# Reading a minibinder's interface with a glutaredoxin domain

The target is a glutaredoxin domain-containing protein from Pentapetalae: MDLITSMVAERPVVIFSKSTCCLSHSMTTLIRSFGANPTIYELDEMTNGQPIESALLQMGCQPSVPAVFIGQKFIGGSKRVMSLHLRNELVPLLINARAIWI

The starting design is a 70-residue minibinder: PDFREKFRALIRFMRSVVGNGGILEVEEISEDEYDIYIEGNGKSYRVNIDRDNYRESFERALDAIMEIAA

The site is a helical surface of the target, where hydrophobic L23, M82 and L86 lie near polar S83 and positively charged K79 and R87. Binder helix 1 initially meets the target through K6, L10, F13 and V17, and helix 2 through F58, E59, L62, D63 and M66. All structures and binding outcomes here are computed, and none has been measured.

## Trial 1

What happens when the binder takes K6V in helix 1, with R55Y and E59Y in helix 2?

Prediction: The trio is strongly deleterious. Binder K6 had hydrogen-bonded to target N88, while E59 formed a salt bridge with target R87 and a hydrogen bond with S83. Losing these polar links could matter, but no reliable pose emerges to show how.

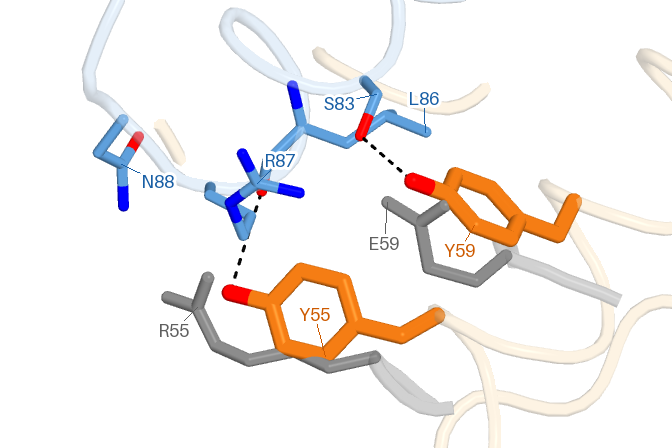
E59Y and R55Y beside target S83, L86, R87 and N88, with old side chains gray, new ones orange and target residues blue. The close-ups each come from a single predicted structure, whose polar contacts are dashed; the text goes by what most predictions agree on, which may be fewer bonds.

## Trial 2

How do L62H and D63Q, neighbors in helix 2, fare?

Prediction: They severely impair binding, leaving the pose uncertain. Binder L62 sat among target K79, M82, S83 and L86, and D63 paired with K79's charge. Histidine is more polar than leucine and glutamine is uncharged, so either could be responsible.

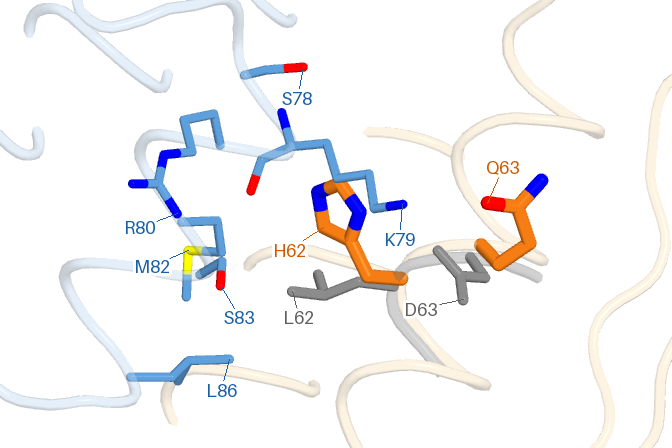
L62H and D63Q overlaid on the earlier pose, near target K79, M82, S83 and L86.

## Trial 3

Suppose helix 2 receives two rings, E59H and L62W?

Prediction: The pair is highly deleterious, with no dependable pose. Histidine lacks the negative charge that matched target R87, and tryptophan may crowd the space beside target M82 and L86.

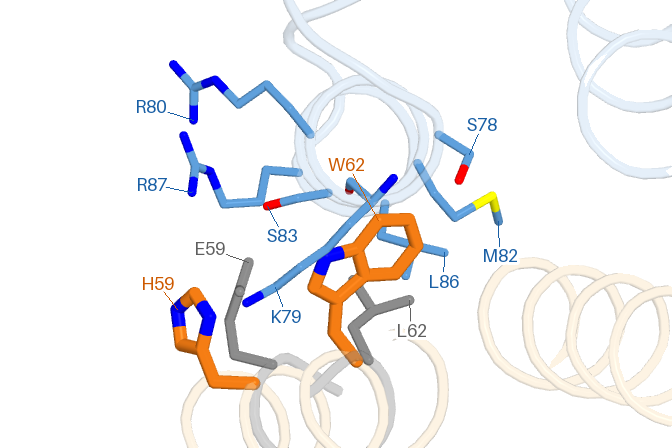
E59H and L62W overlaid on the earlier pose, near target M82, S83, L86 and R87.

## Trial 4

What comes of A9L and L10M in helix 1, plus M66F in helix 2?

Prediction: Binding is greatly impaired. Binder L9 reaches target L30 and H85, M10 adds M82 to its contact with L86, and F66 stays against K79. These contacts do not explain the loss, but evidently more hydrophobic contact is no guarantee.

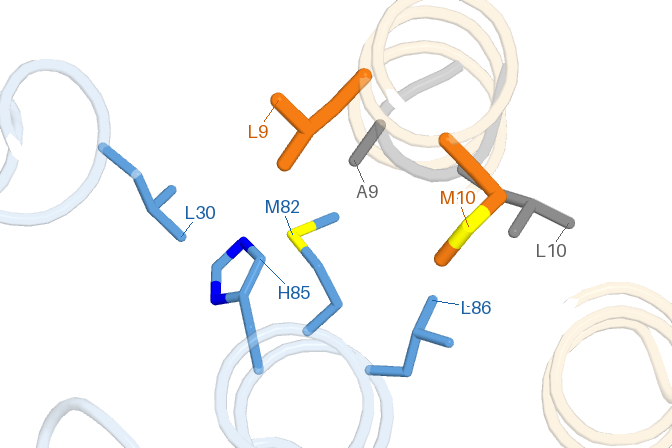
A9L and L10M with target L30, M82, H85 and L86.

## Trial 5

What about an acid in helix 1, L10E, alongside L62F?

Prediction: The effect is strongly deleterious. The binder shifts, and E10 hydrogen-bonds to target H85. F62 keeps target M82 but trades K79, S83 and L86 for L23, M27 and S78, while binder K6 loses its contacts. The ring may not fit where leucine did.

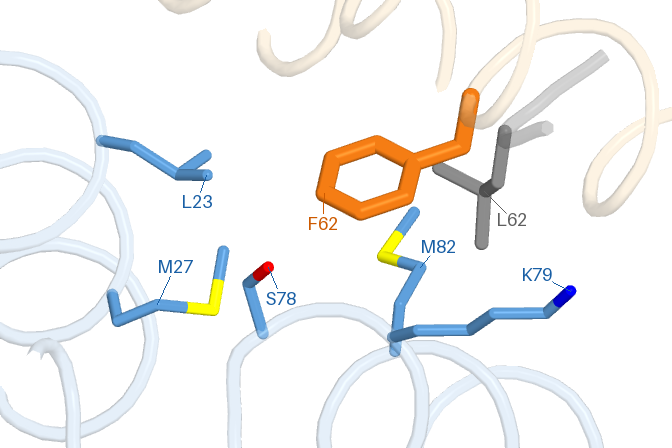
L62F near target L23, M27, S78, K79 and M82, with the old binder overlaid on the new pose.

## Trial 6

How does helix 2 respond to two smaller side chains, R55K and L62A?

Prediction: The pair sharply impairs binding, and no trustworthy pose results. Binder R55 only grazed the target, so suspicion falls on alanine, which could leave a gap against target M82 and L86.

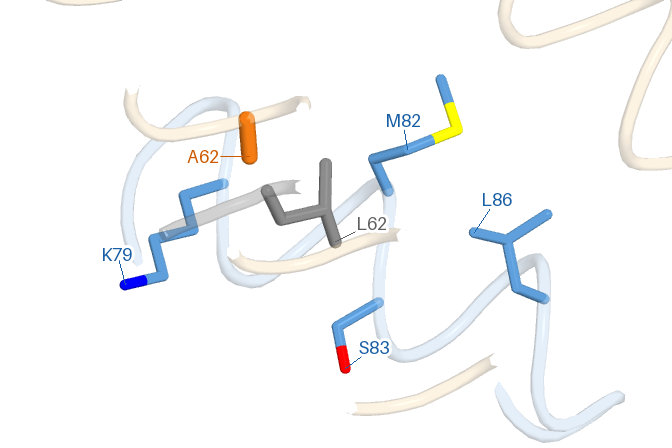
L62A with target K79, M82, S83 and L86.

## Trial 7

What follows from S16H in helix 1 and E59L in helix 2?

Prediction: Together they are very deleterious. Binder H16 gains a hydrogen bond to target S26. L59 rests against target S83 and L86, but cannot reproduce glutamate's hydrogen bond to S83 or salt bridge to R87. Those losses plausibly outweigh the gains.

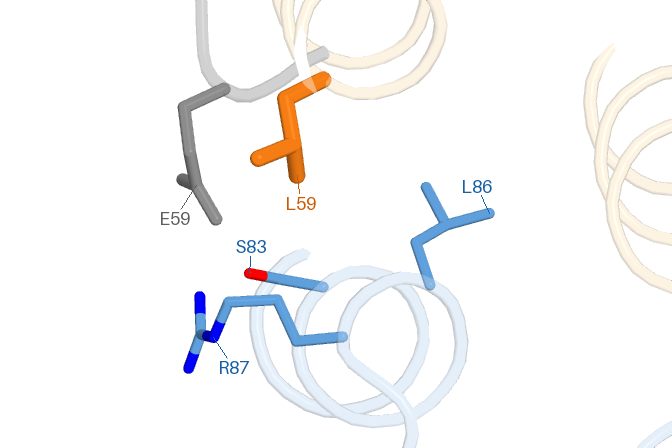
E59L with target S83, L86 and R87.

## Trial 8

What do two tryptophans, R55W and L62W, bring to helix 2?

Prediction: They impair binding by a wide margin. Binder W55 lies against target L86 and R87, while W62 keeps K79 and M82 but exchanges S83 and L86 for S78. The pose moves, and binder L10 loses target L86. Bulk may be displacing the helices.

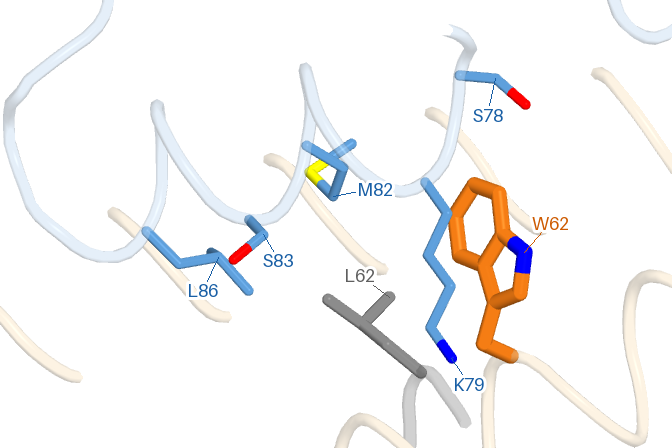
L62W with target S78, K79, M82, S83 and L86.

## Trial 9

Do D2S, early in helix 1, and I36L, in strand 2, make a difference?

Prediction: They are strongly deleterious. Neither new residue touches the target steadily, and D2 had only brushed target N88. Binder K6 swaps contact with target H85 for a hydrogen bond to L86's backbone. So little change leaves the large loss unexplained.

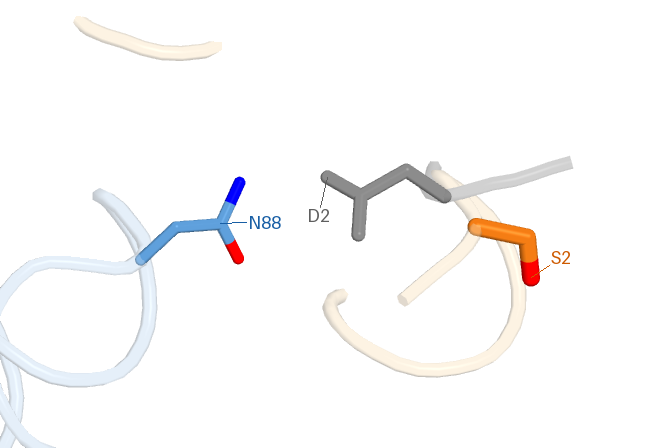
D2S with target N88.

## Trial 10

Where do F13E in helix 1, and R55D and F58W in helix 2, lead?

Prediction: Binding is badly impaired, and the pose is unresolved. Binder F13 had covered target L23, M27, S78 and M82, a largely nonpolar patch where burying a charge should be costly. The other mutations may contribute too.

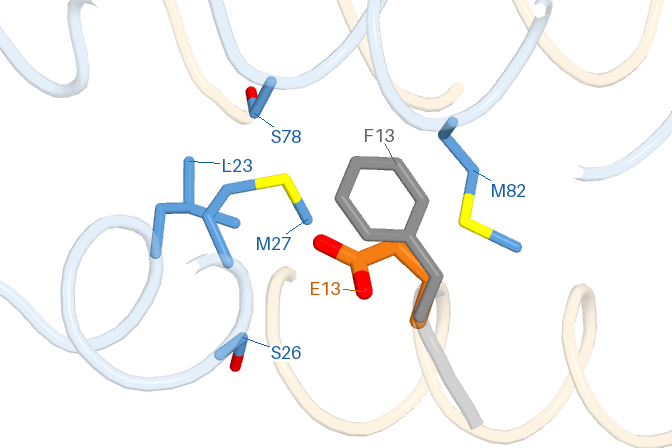
F13E overlaid on the earlier pose, near target L23, M27, S78 and M82.

## Trial 11

What if A9G in helix 1 accompanies R55K?

Prediction: This is deleterious, though less so than the earlier trials. Both positions were marginal: binder G9 now only skims target M82, and K55 makes no lasting contact. Glycine's flexibility may also destabilize the helix.

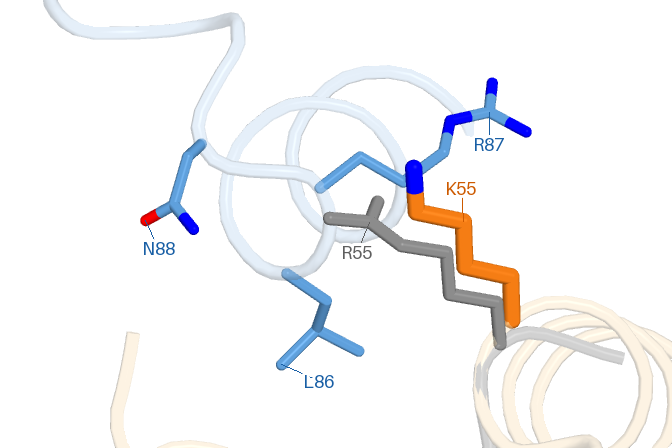
R55K with target L86, R87 and N88.

## Trial 12

How do L10I in helix 1, and L62P and D63N in helix 2, turn out?

Prediction: They drastically impair binding, with no convincing pose. Proline lacks the backbone hydrogen that a helix needs and probably distorts helix 2. Asparagine also removes the charge that paired with target K79.

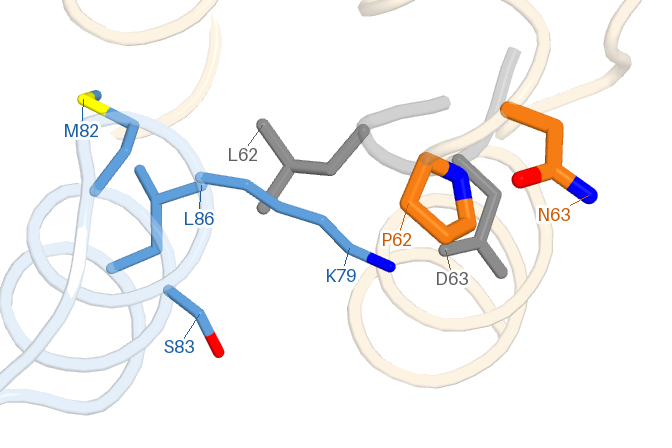
L62P and D63N overlaid on the earlier pose, near target K79, M82, S83 and L86.

## Trial 13

What happens with D2N, A9M and V17I, all in helix 1?

Prediction: The set is markedly deleterious. Binder M9 contacts target H85 as K6 loses it, I17 stays on target L23, and N2 has no stable partner. Methionine may displace lysine, though the contacts scarcely explain so large a drop.

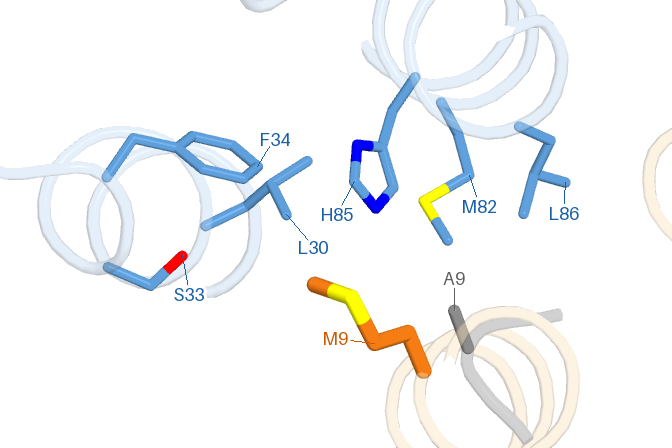
A9M with target L30, M82, H85 and L86.

## Trial 14

Consider K6Q in helix 1 with L62E: what is the effect?

Prediction: Binding is heavily impaired, and no pose is credible. Although target K79 is nearby, glutamate would put a charge against hydrophobic M82 and L86. Shortening binder K6 could also disturb its link to target N88.

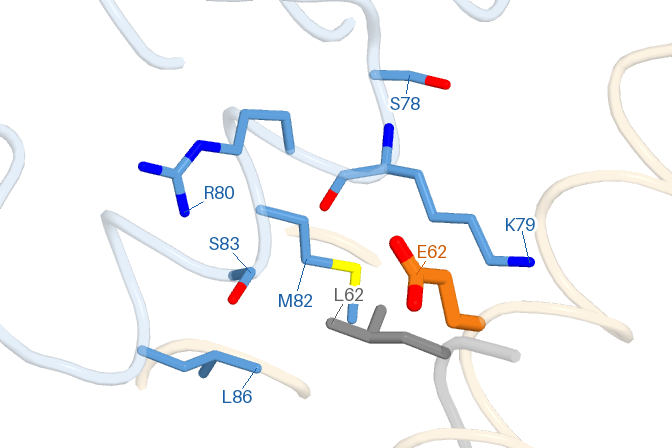
L62E with target K79, M82, S83 and L86.

## Trial 15

What about P1S and A70Q at the binder's ends, with S44A in strand 3?

Prediction: These improve binding, and all three are carried forward in the best design so far. None contacts the target steadily, before or after. An effect on the binder's own fold is possible, but the contacts offer no explanation.

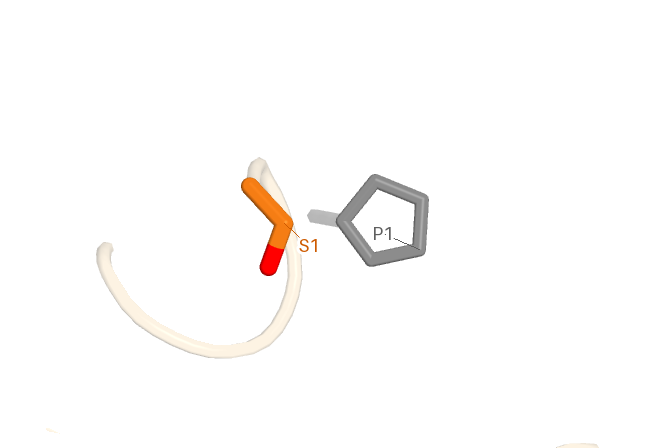
P1S, with no target residue close enough to be drawn.

## Trial 16

On this background, how do F13M in helix 1, and R55Q and F58Y in helix 2, perform?

Prediction: They are deleterious. Binder M13 and Y58 keep their predecessors' partners, but Q55 loses the hydrogen bond that R55 makes to target R87's backbone in the best design so far. Binder L10 and L62 both leave target L86, which may add to the cost.

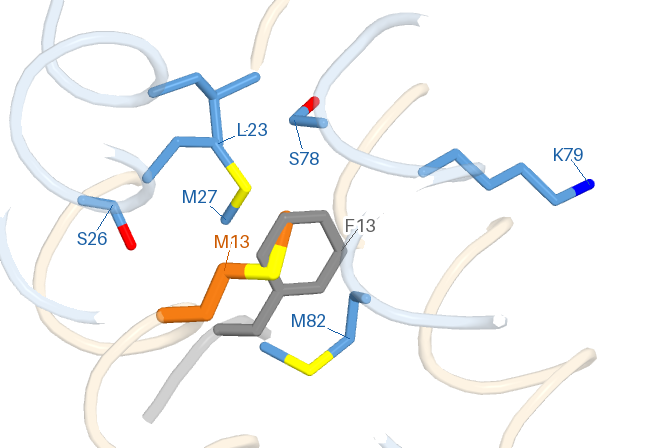
F13M with target L23, M27, S78 and M82.

## Trial 17

What results from L10K and S16D in helix 1, combined with L62V?

Prediction: The combination is roughly neutral and is not kept. In a shifted pose, binder V62 touches target K79 and M82 but loses S83 and L86. K10 hydrogen-bonds to target N88 and L86's backbone, perhaps compensating, while D16 preserves serine's hydrogen bond to target S26.

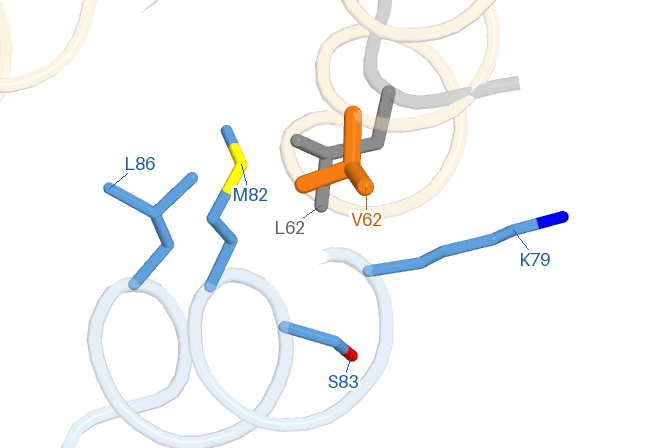
L62V with target K79, M82, S83 and L86.

## Trial 18

How does L10D in helix 1 combine with F58L in helix 2?

Prediction: The pair is beneficial and joins the best design so far. Both residues still contact target L86, but the pose shifts. Binder K6 trades packing on target H85 and L86 for a hydrogen bond to L86's backbone, and F13 gains target L30 and H85. Smaller side chains may let the binder settle better, though neither mutation is tested alone.

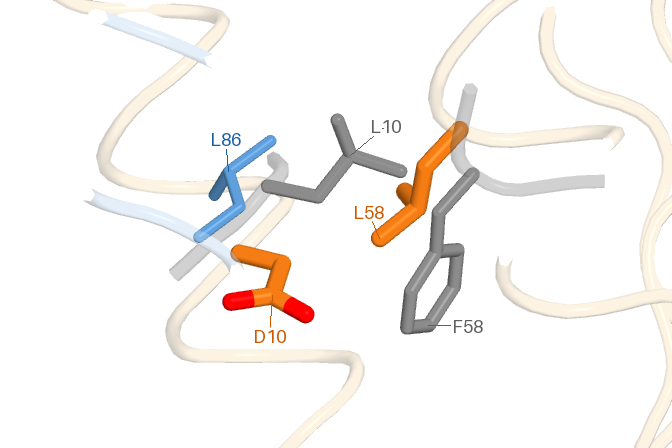
L10D and F58L beside target L86, with the old binder overlaid on the new pose.

## Trial 19

What do D10H in helix 1 and A69I in helix 2 do?

Prediction: They impair binding and are discarded. Binder H10 gains a hydrogen bond to target L86's backbone while K6 loses its own, suggesting an exchange with no net gain. I69 touches target L23 as alanine did, so the cause remains uncertain.

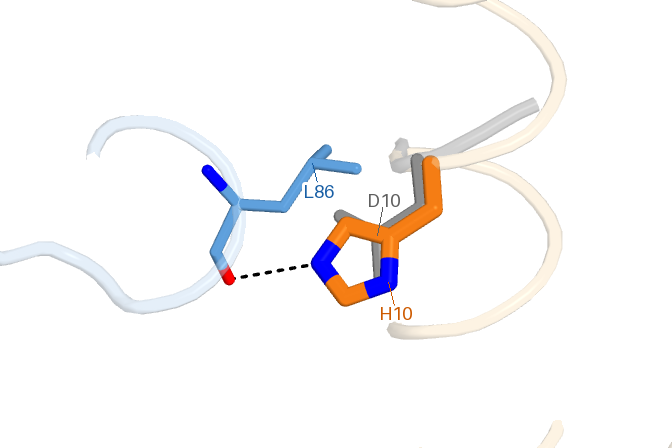
D10H with target L86.

## What this target wants

The overall best design carries P1S, L10D, S44A, F58L and A70Q: SDFREKFRADIRFMRSVVGNGGILEVEEISEDEYDIYIEGNGKAYRVNIDRDNYRESLERALDAIMEIAQ

It is predicted to bind far better than the starting design, and its interface is modelled with confidence.

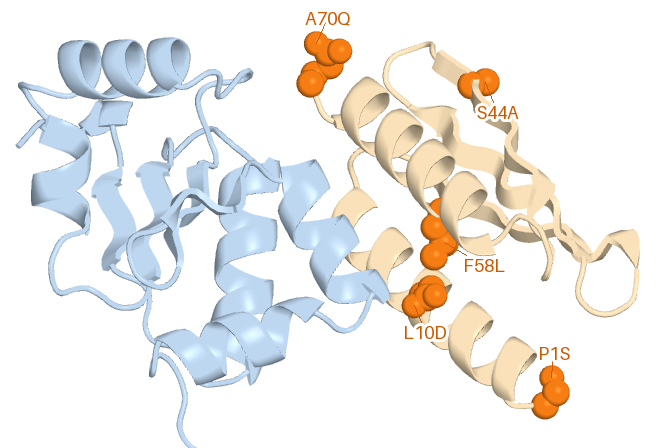
The final complex, with the target pale blue, the binder pale orange and side chains that differ from the start as orange spheres.

The predictions favor a hydrophobic center, although mutations were always tested in groups, so single-position preferences are inferences. Binder F13 covers target L30, M82, H85 and L86, and L62 fits among target K79, M82, S83 and L86. Medium-sized aliphatic side chains appear to suit position 62: valine is tolerated in one combination, whereas every variant with a ring, alanine or glutamate there fares much worse. Binder V17, L58, M66 and A69 extend the packing over target M82, L86 and L23.

Around that center, the predictions favor acids at binder positions 59 and 63. Both pair with target K79, and E59 also engages R87 and S83. Binder K6 supplies a hydrogen bond to target L86's backbone, and R55 is retained despite lying near target R87's like charge. Position 10 need not be hydrophobic, with aspartate favored alongside L58.

The changes to avoid, on these predictions, are removing the acids at 59 and 63, burying charge at 13 or 62, putting proline in helix 2, and adding bulk at 9 or 62 merely to gain contacts.